# A helical minibinder against L-fucose mutarotase

A loop tyrosine, offering both an aromatic ring and a hydroxyl group, is the landmark of this site on L-fucose mutarotase from Eubacteriales. All structures here are modeled, so every effect on binding is a prediction rather than a measurement.

The target: MLKNIPTCMSPDLLRALCAIGHGSKIMICDGNCDIKTLGHPDAFRIRVDGVGGAEILKAILDLIPLDDYIDNSVRICKTDNGIPAPGVWKKYEEIVRNSEEYAKLPNGIDYQDGKEFWSVAPELDLVIGTGEEDIYGNIFVQKGVIRKK

The starting binder, 88 residues long: SMAEKLKREIARDERELKKQLKVLPNIMKKLARLKKELAEAKDGEDKKKLKEDIEYAKEEAAHTKKRIPELKKEIAEKKALYEKHKGQ

Here is the predicted structure of the unmutated complex.
Amino acid sequence: MLKNIPTCMSPDLLRALCAIGHGSKIMICDGNCDIKTLGHPDAFRIRVDGVGGAEILKAILDLIPLDDYIDNSVRICKTDNGIPAPGVWKKYEEIVRNSEEYAKLPNGIDYQDGKEFWSVAPELDLVIGTGEEDIYGNIFVQKGVIRKK
Amino acid sequence: SMAEKLKREIARDERELKKQLKVLPNIMKKLARLKKELAEAKDGEDKKKLKEDIEYAKEEAAHTKKRIPELKKEIAEKKALYEKHKGQ
């Protein structure tokens, strides 16, 4: 337990967030995602049971900046035809809208088709398994530069 | 083993190099866009913010340009050392 750090931020997850650098690719996975098959061979793969994707996204964006050298540092996989948007997307939109770097994301969250969204899978540096129950609850973020003010 | 440790370190360094090689052109593209926006900006507060962003991008590009040859050198040195230890 640390002051001002939510309990979902385990020692392993905090270490991973510190270890990855500018341009590192992070996937926050819903409960249906098999995280063992994602990421490069040396990727951090961390499971956080009992916590939804929005709680993890909020905790991460409180600690790391989004990459502002690309236009799509936040991505969500679109639903298939006829499947409605899951409720968690509204929570993701609110969290991202409140992030420090939001003004530098010209289109907000990039909602990608499945082939485009998952094309990054072998390049993921950090893969986080959550207890998010909404189908299509996966969200990608890319880590930016931490700048002194 | 030393050879196994070196092999893992080389793989890690090569991934980092690949990342830096993608990062640099993204910074340069953003820098060009920011300079164009500054030339077109009319509001003094907008100009001030753009100048700050340009200075950050210049510094970050310079860091990345320096880091790339350092990584290449580190990889080459570790590969040479790996050749001496492989098969152990």

That tyrosine is target Y69. N26, I27 and K30 from the binder's first helix gather around it, along with E60 from the second. Further along the interface, binder K19 and K22 pair with target D125 and E123. Every mutation is in the binder, and each mutant is compared with the reference, the best design so far.

## V23D + N26S + R33A + A57L

V23 rests against target H22, N26 lies on Y69 and I70, R33 pairs with D71, and A57 grazes Y69. Where these mutations are made, predicted affinity falls sharply. The mutant finds no convincing placement. Putting a charge at a packing position could be costly, but the four changes cannot be separated.

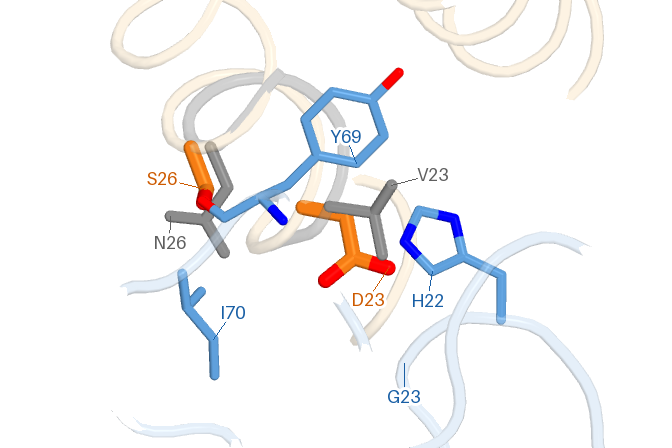
N26S and V23D, overlaid on the reference pose, with old side chains gray, new ones orange, and target H22, G23, Y69 and I70 blue. Here and below, any dashes link polar atoms that lie close in one sampled model; the description keeps to bonds found in a majority of the models.

## V23A + Y56E

V23 touches target H22, while Y56, on the second helix, lies against R147 and hydrogen-bonds to the K148 backbone. My prediction is that this pair weakens binding greatly. No reliable complex emerges. Both mutations remove packing surface, which may be the trouble, though either could dominate.

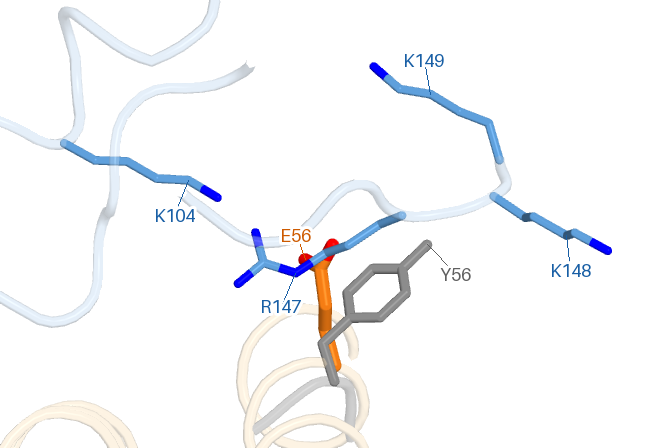
Y56E, overlaid on the reference pose, near target K104, R147, K148 and K149.

## N26A

N26, on the first helix, contacts target Y69 and I70. Following N26A, the target is expected to be bound about as well as by the reference. Alanine keeps the Y69 contact and loses I70, suggesting that the amide contributes little. The starting design remains the reference.

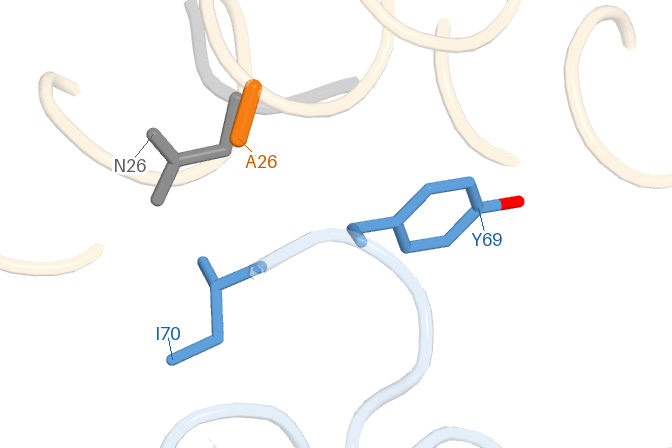
N26A beside target Y69 and I70.

## R15H + R67I

R15 leans on target H40 from the first helix, while R67, on the second, has no lasting target contact. Where both are replaced, computed affinity climbs.

H15 still meets H40, and adds packing against target E123 and a hydrogen bond to D125. Nearby, binder K19 settles against target G23 and S24, and I27 takes over the H22 contact from V23. The compact imidazole, able to pack and hydrogen-bond at once, is the likelier cause, although R67I is not tested separately. Both mutations enter the reference.

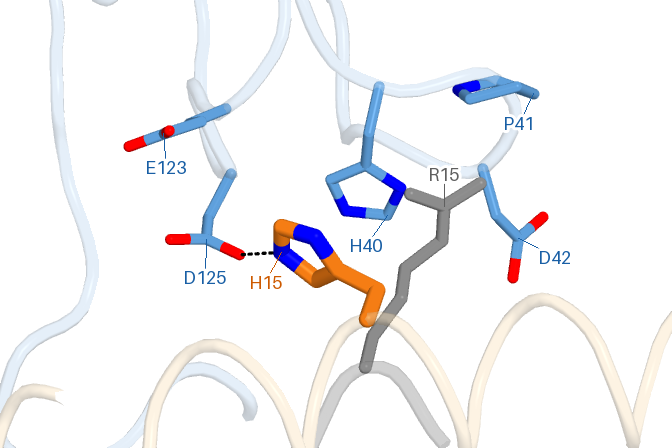
R15H among target H40, P41, D42, E123 and D125.

## K19L + K22Q

K19 fits against target G23 and S24, hydrogen-bonds to S24 and forms a salt bridge with D125; K22 pairs with E123. I expect these mutations to weaken binding severely. The model cannot place the binder with confidence, plausibly because neither new side chain supplies a positive charge for the target's acidic patch.

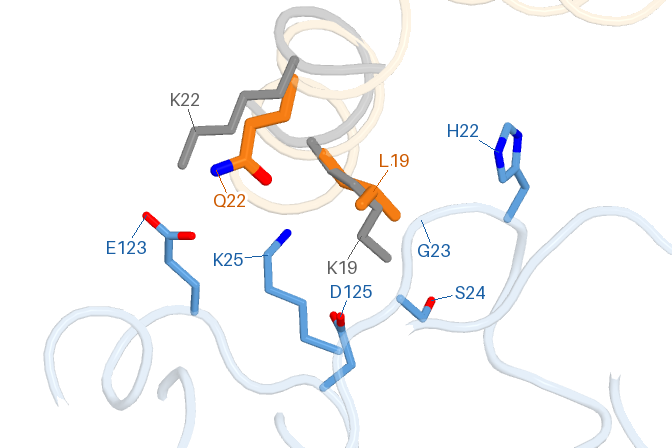
K19L and K22Q, overlaid on the reference pose, near target G23, S24, E123 and D125.

## I27M + E60W

I27 contacts target H22 and Y69. E60 lies against Y69 and V145, hydrogen-bonds to Y69 and pairs with R147. Following these mutations, the target is predicted to be bound far more weakly than by the reference. There is no dependable pose to inspect. I suspect the bulky, uncharged tryptophan, but methionine may share the blame.

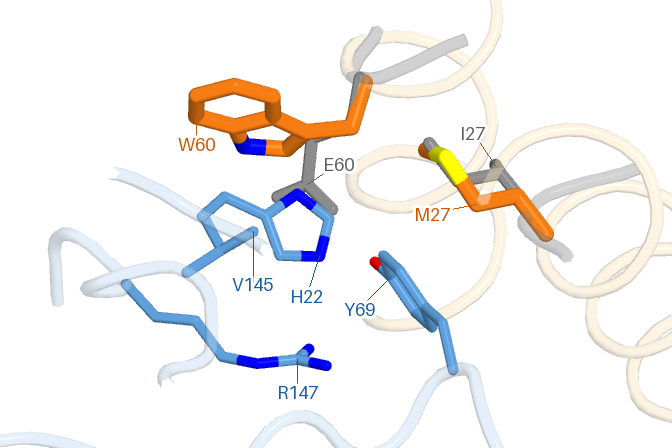
E60W and I27M with target H22, Y69, V145 and R147.

## K22N + A57L

K22 forms a salt bridge with target E123, and A57 now sits against Y69. Where these two are mutated, modeled affinity drops steeply. The binder's position becomes uncertain. Asparagine gives up the charge and leucine may crowd the tyrosine; either could account for the loss.

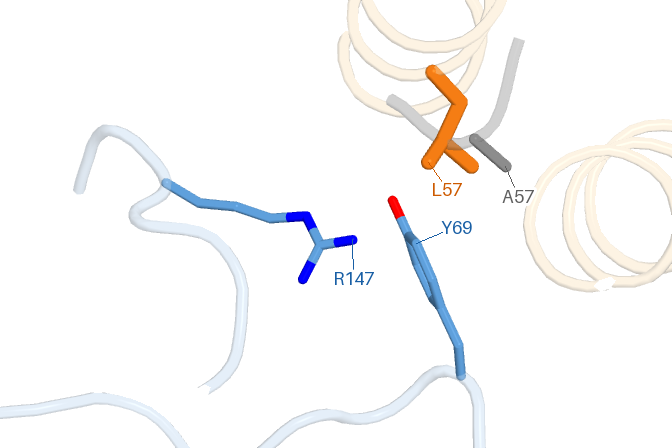
A57L beside target Y69 and R147.

## E60Y

Here only E60 changes, the residue that contacts target Y69, V145 and R147. My prediction is that E60Y weakens binding markedly.

The new ring lies against target H22, Y69 and V145, but the hydrogen bond to Y69 and the salt bridge to R147 disappear. The first helix suffers too: N26 loses target Y69, I27 loses H22, and R33 loses D71. Aromatic packing apparently cannot replace the carboxylate, and the extra bulk may displace its neighbors.

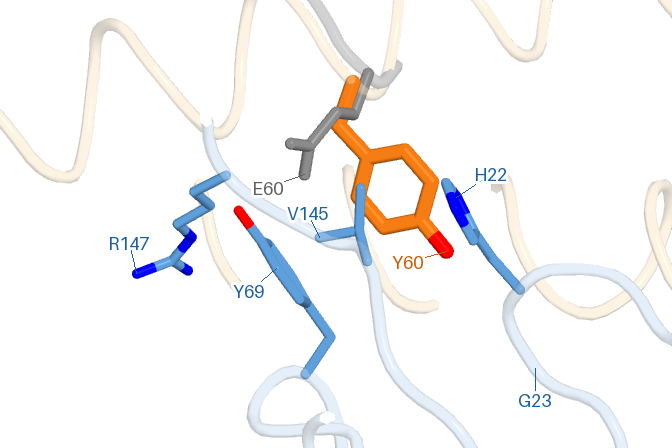
E60Y among target H22, G23, Y69, V145 and R147.

## K19G + Y56V

K19 engages target G23, S24 and D125, and Y56 meets R147 and the K148 backbone. Following this pair, computed binding is far poorer than the reference's. No clear docking arrangement survives. Glycine removes the lysine's side chain and may loosen the helix, while valine probably lacks the tyrosine's reach.

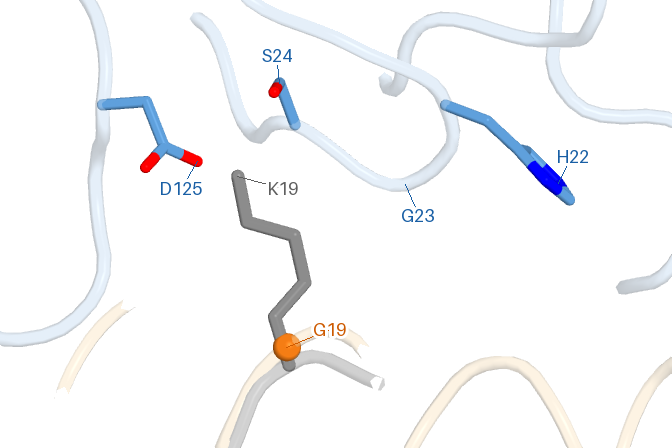
K19G, overlaid on the reference pose, near target H22, G23, S24 and D125.

## V23I + I27L

In the reference, V23 only brushes target H22 and G23, while I27 lies against H22 and Y69. Where these mutations are made, predicted affinity plunges. The modeled complex is unreliable, and the contacts do not explain so large an effect from such conservative changes. Side-chain shape may matter near H22.

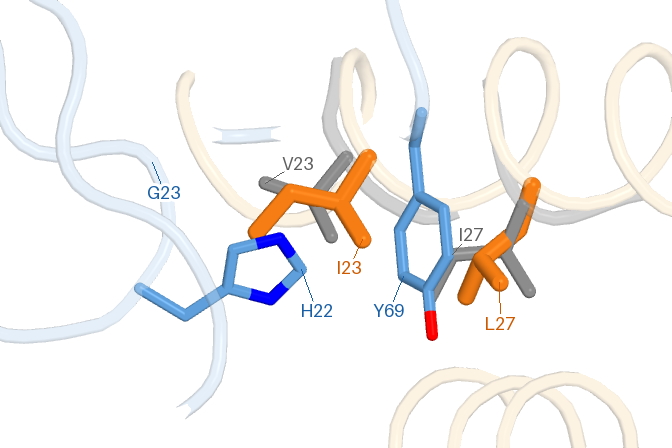
I27L and V23I with target H22, G23 and Y69.

## K19F + Q20A + I27V + R33Y

Along the first helix, K19 bonds to target S24 and D125, Q20 skims H22, I27 meets H22 and Y69, and R33 pairs with D71. I expect this set to weaken binding greatly. The mutant has no well-defined position on the target. Replacing salt-bridging residues with aromatic ones is a plausible cause, though no single mutation is isolated.

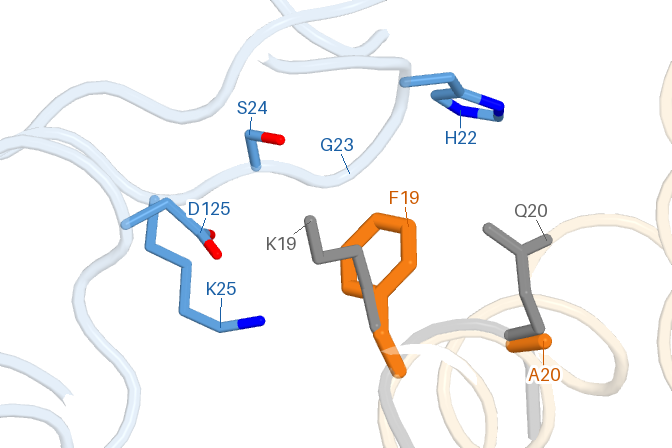
K19F and Q20A, overlaid on the reference pose, near target H22, G23, S24 and D125.

## R12I + E60K

R12, on the first helix, pairs with target D42, and E60 bonds to Y69 and R147. Following these mutations, the target is predicted to be held much less tightly than by the reference.

I12 still touches D42, without a salt bridge. K60 lies against target H22 and V145, having lost Y69 and R147. A lysine near R147 is probably repelled, although the charge lost at position 12 may also count.

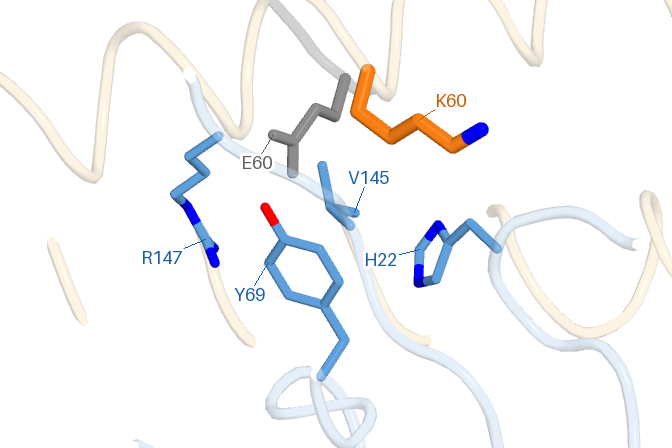
E60K with target H22, Y69, V145 and R147.

## E60D

E60 hydrogen-bonds to target Y69, pairs with R147 and rests against Y69 and V145; aspartate is one methylene shorter. My prediction is that E60D strengthens binding.

D60 keeps its interactions with Y69 and R147 and gives up only V145, so that contact seems dispensable. With fewer rotatable bonds, aspartate may hold the carboxylate in place at a smaller entropic cost, though the contacts alone do not explain the gain. E60D joins the reference.

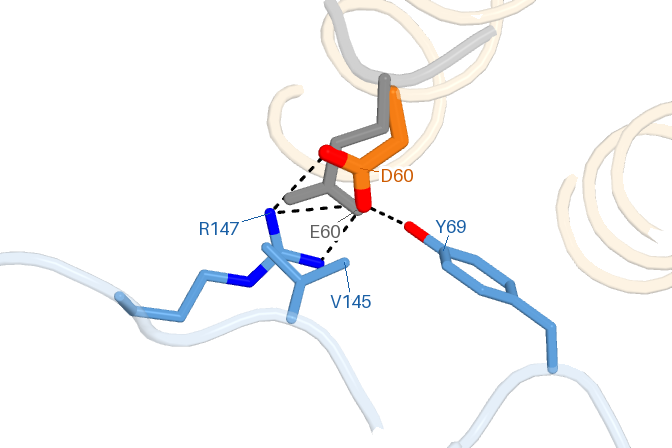
E60D beside target Y69, V145 and R147.

## R12K + K19M + R33E + D60S

R12, K19, R33 and D60 form salt bridges with target D42, D125, D71 and R147, respectively. Where all four are replaced, computed affinity falls a long way. The model offers no trustworthy placement. Only R12K conserves charge, so the likely problem is neutralizing positions 19 and 60 while setting an acid opposite D71.

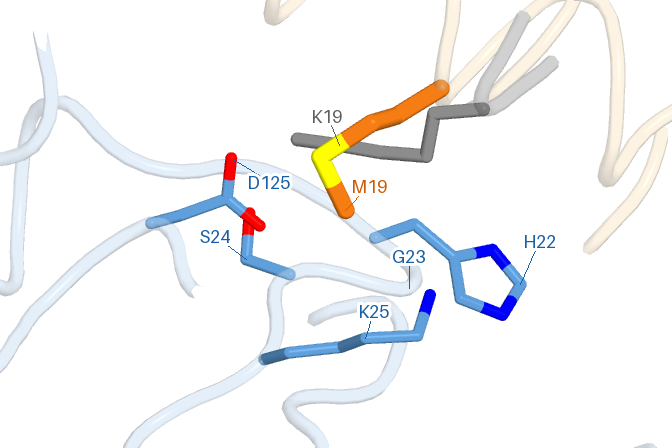
K19M with target H22, G23, S24, K25 and D125.

## K19E + N26M + R33G + D60A

K19 bonds to target S24 and D125, N26 touches Y69 and I70, R33 pairs with D71, and D60 bonds to Y69 and R147. I expect this combination to weaken binding drastically. No credible complex forms in the model. Glutamate would face the like-charged D125, and alanine cannot pair with R147, but their shares of the loss are unknown.

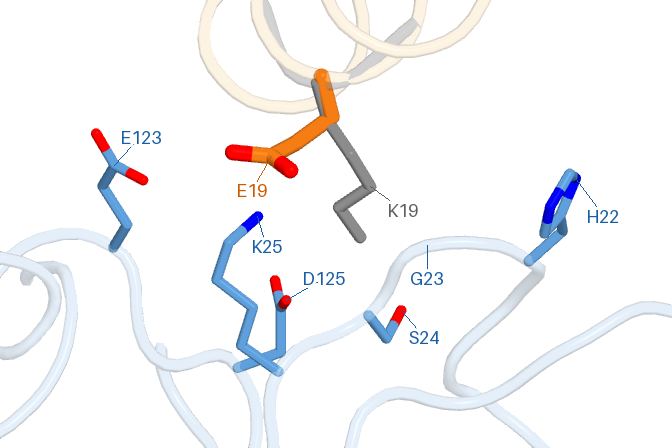
K19E, overlaid on the reference pose, near target G23, S24, E123 and D125.

## P25A + L31M + E45D + E77K

P25 and L31 belong to the first helix, E45 and E77 to the second, and none touches the target consistently. Following these mutations, the target is predicted to be bound better than by the reference.

The new residues make no steady contact either, but binder V23 regains its contact with target H22. Proline interrupts helical hydrogen bonding, so alanine may steady the helix that carries much of the interface. That is an inference, and the other three mutations could contribute. All four are kept.

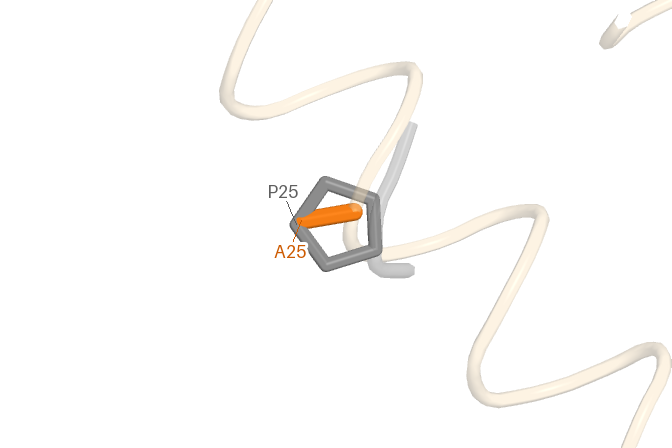
P25A, with no target residue close enough to be drawn.

## What this target wants from a binder

The best design overall carries R15H + P25A + L31M + E45D + E60D + R67I + E77K. It is predicted to bind far better than the starting design, with a confidently modeled interface.

Its sequence: SMAEKLKREIARDEHELKKQLKVLANIMKKMARLKKELAEAKDGDDKKKLKEDIEYAKEDAAHTKKIIPELKKEIAKKKALYEKHKGQ

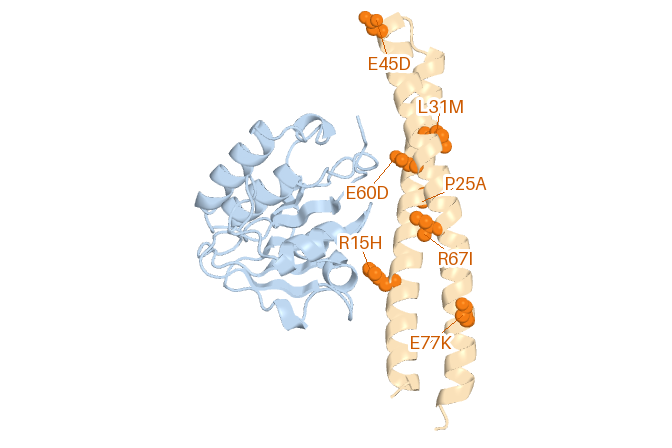
The whole final complex, with the target pale blue, the binder pale orange, and side chains that differ from the start as orange spheres.

The predictions favor a carboxylate at binder position 60, preferably aspartate, to hydrogen-bond with target Y69 and pair with R147. This is the firmest lesson, because single mutations support it. Around it, they favor keeping V23, I27 and A57 as a nonpolar surface for target H22 and Y69, with K30 reaching the D68 backbone and Y56 lying against R147. Position 26 accepts either asparagine or alanine.

Opposite the target's acidic residues, they favor positive charges and hydrogen-bond donors: binder R12 for D42, K22 for E123, and H15 and K19 for D125, with K19 also bonding to S24. A first helix without proline may help present them. These preferences rest on combined mutations and are less certain individually.

The predictions argue against an aromatic or basic residue at position 60, and every mutant that replaces K19 fares much worse. Reshaping the side chains around target H22 and Y69 also looks risky, even when the replacements are chemically similar.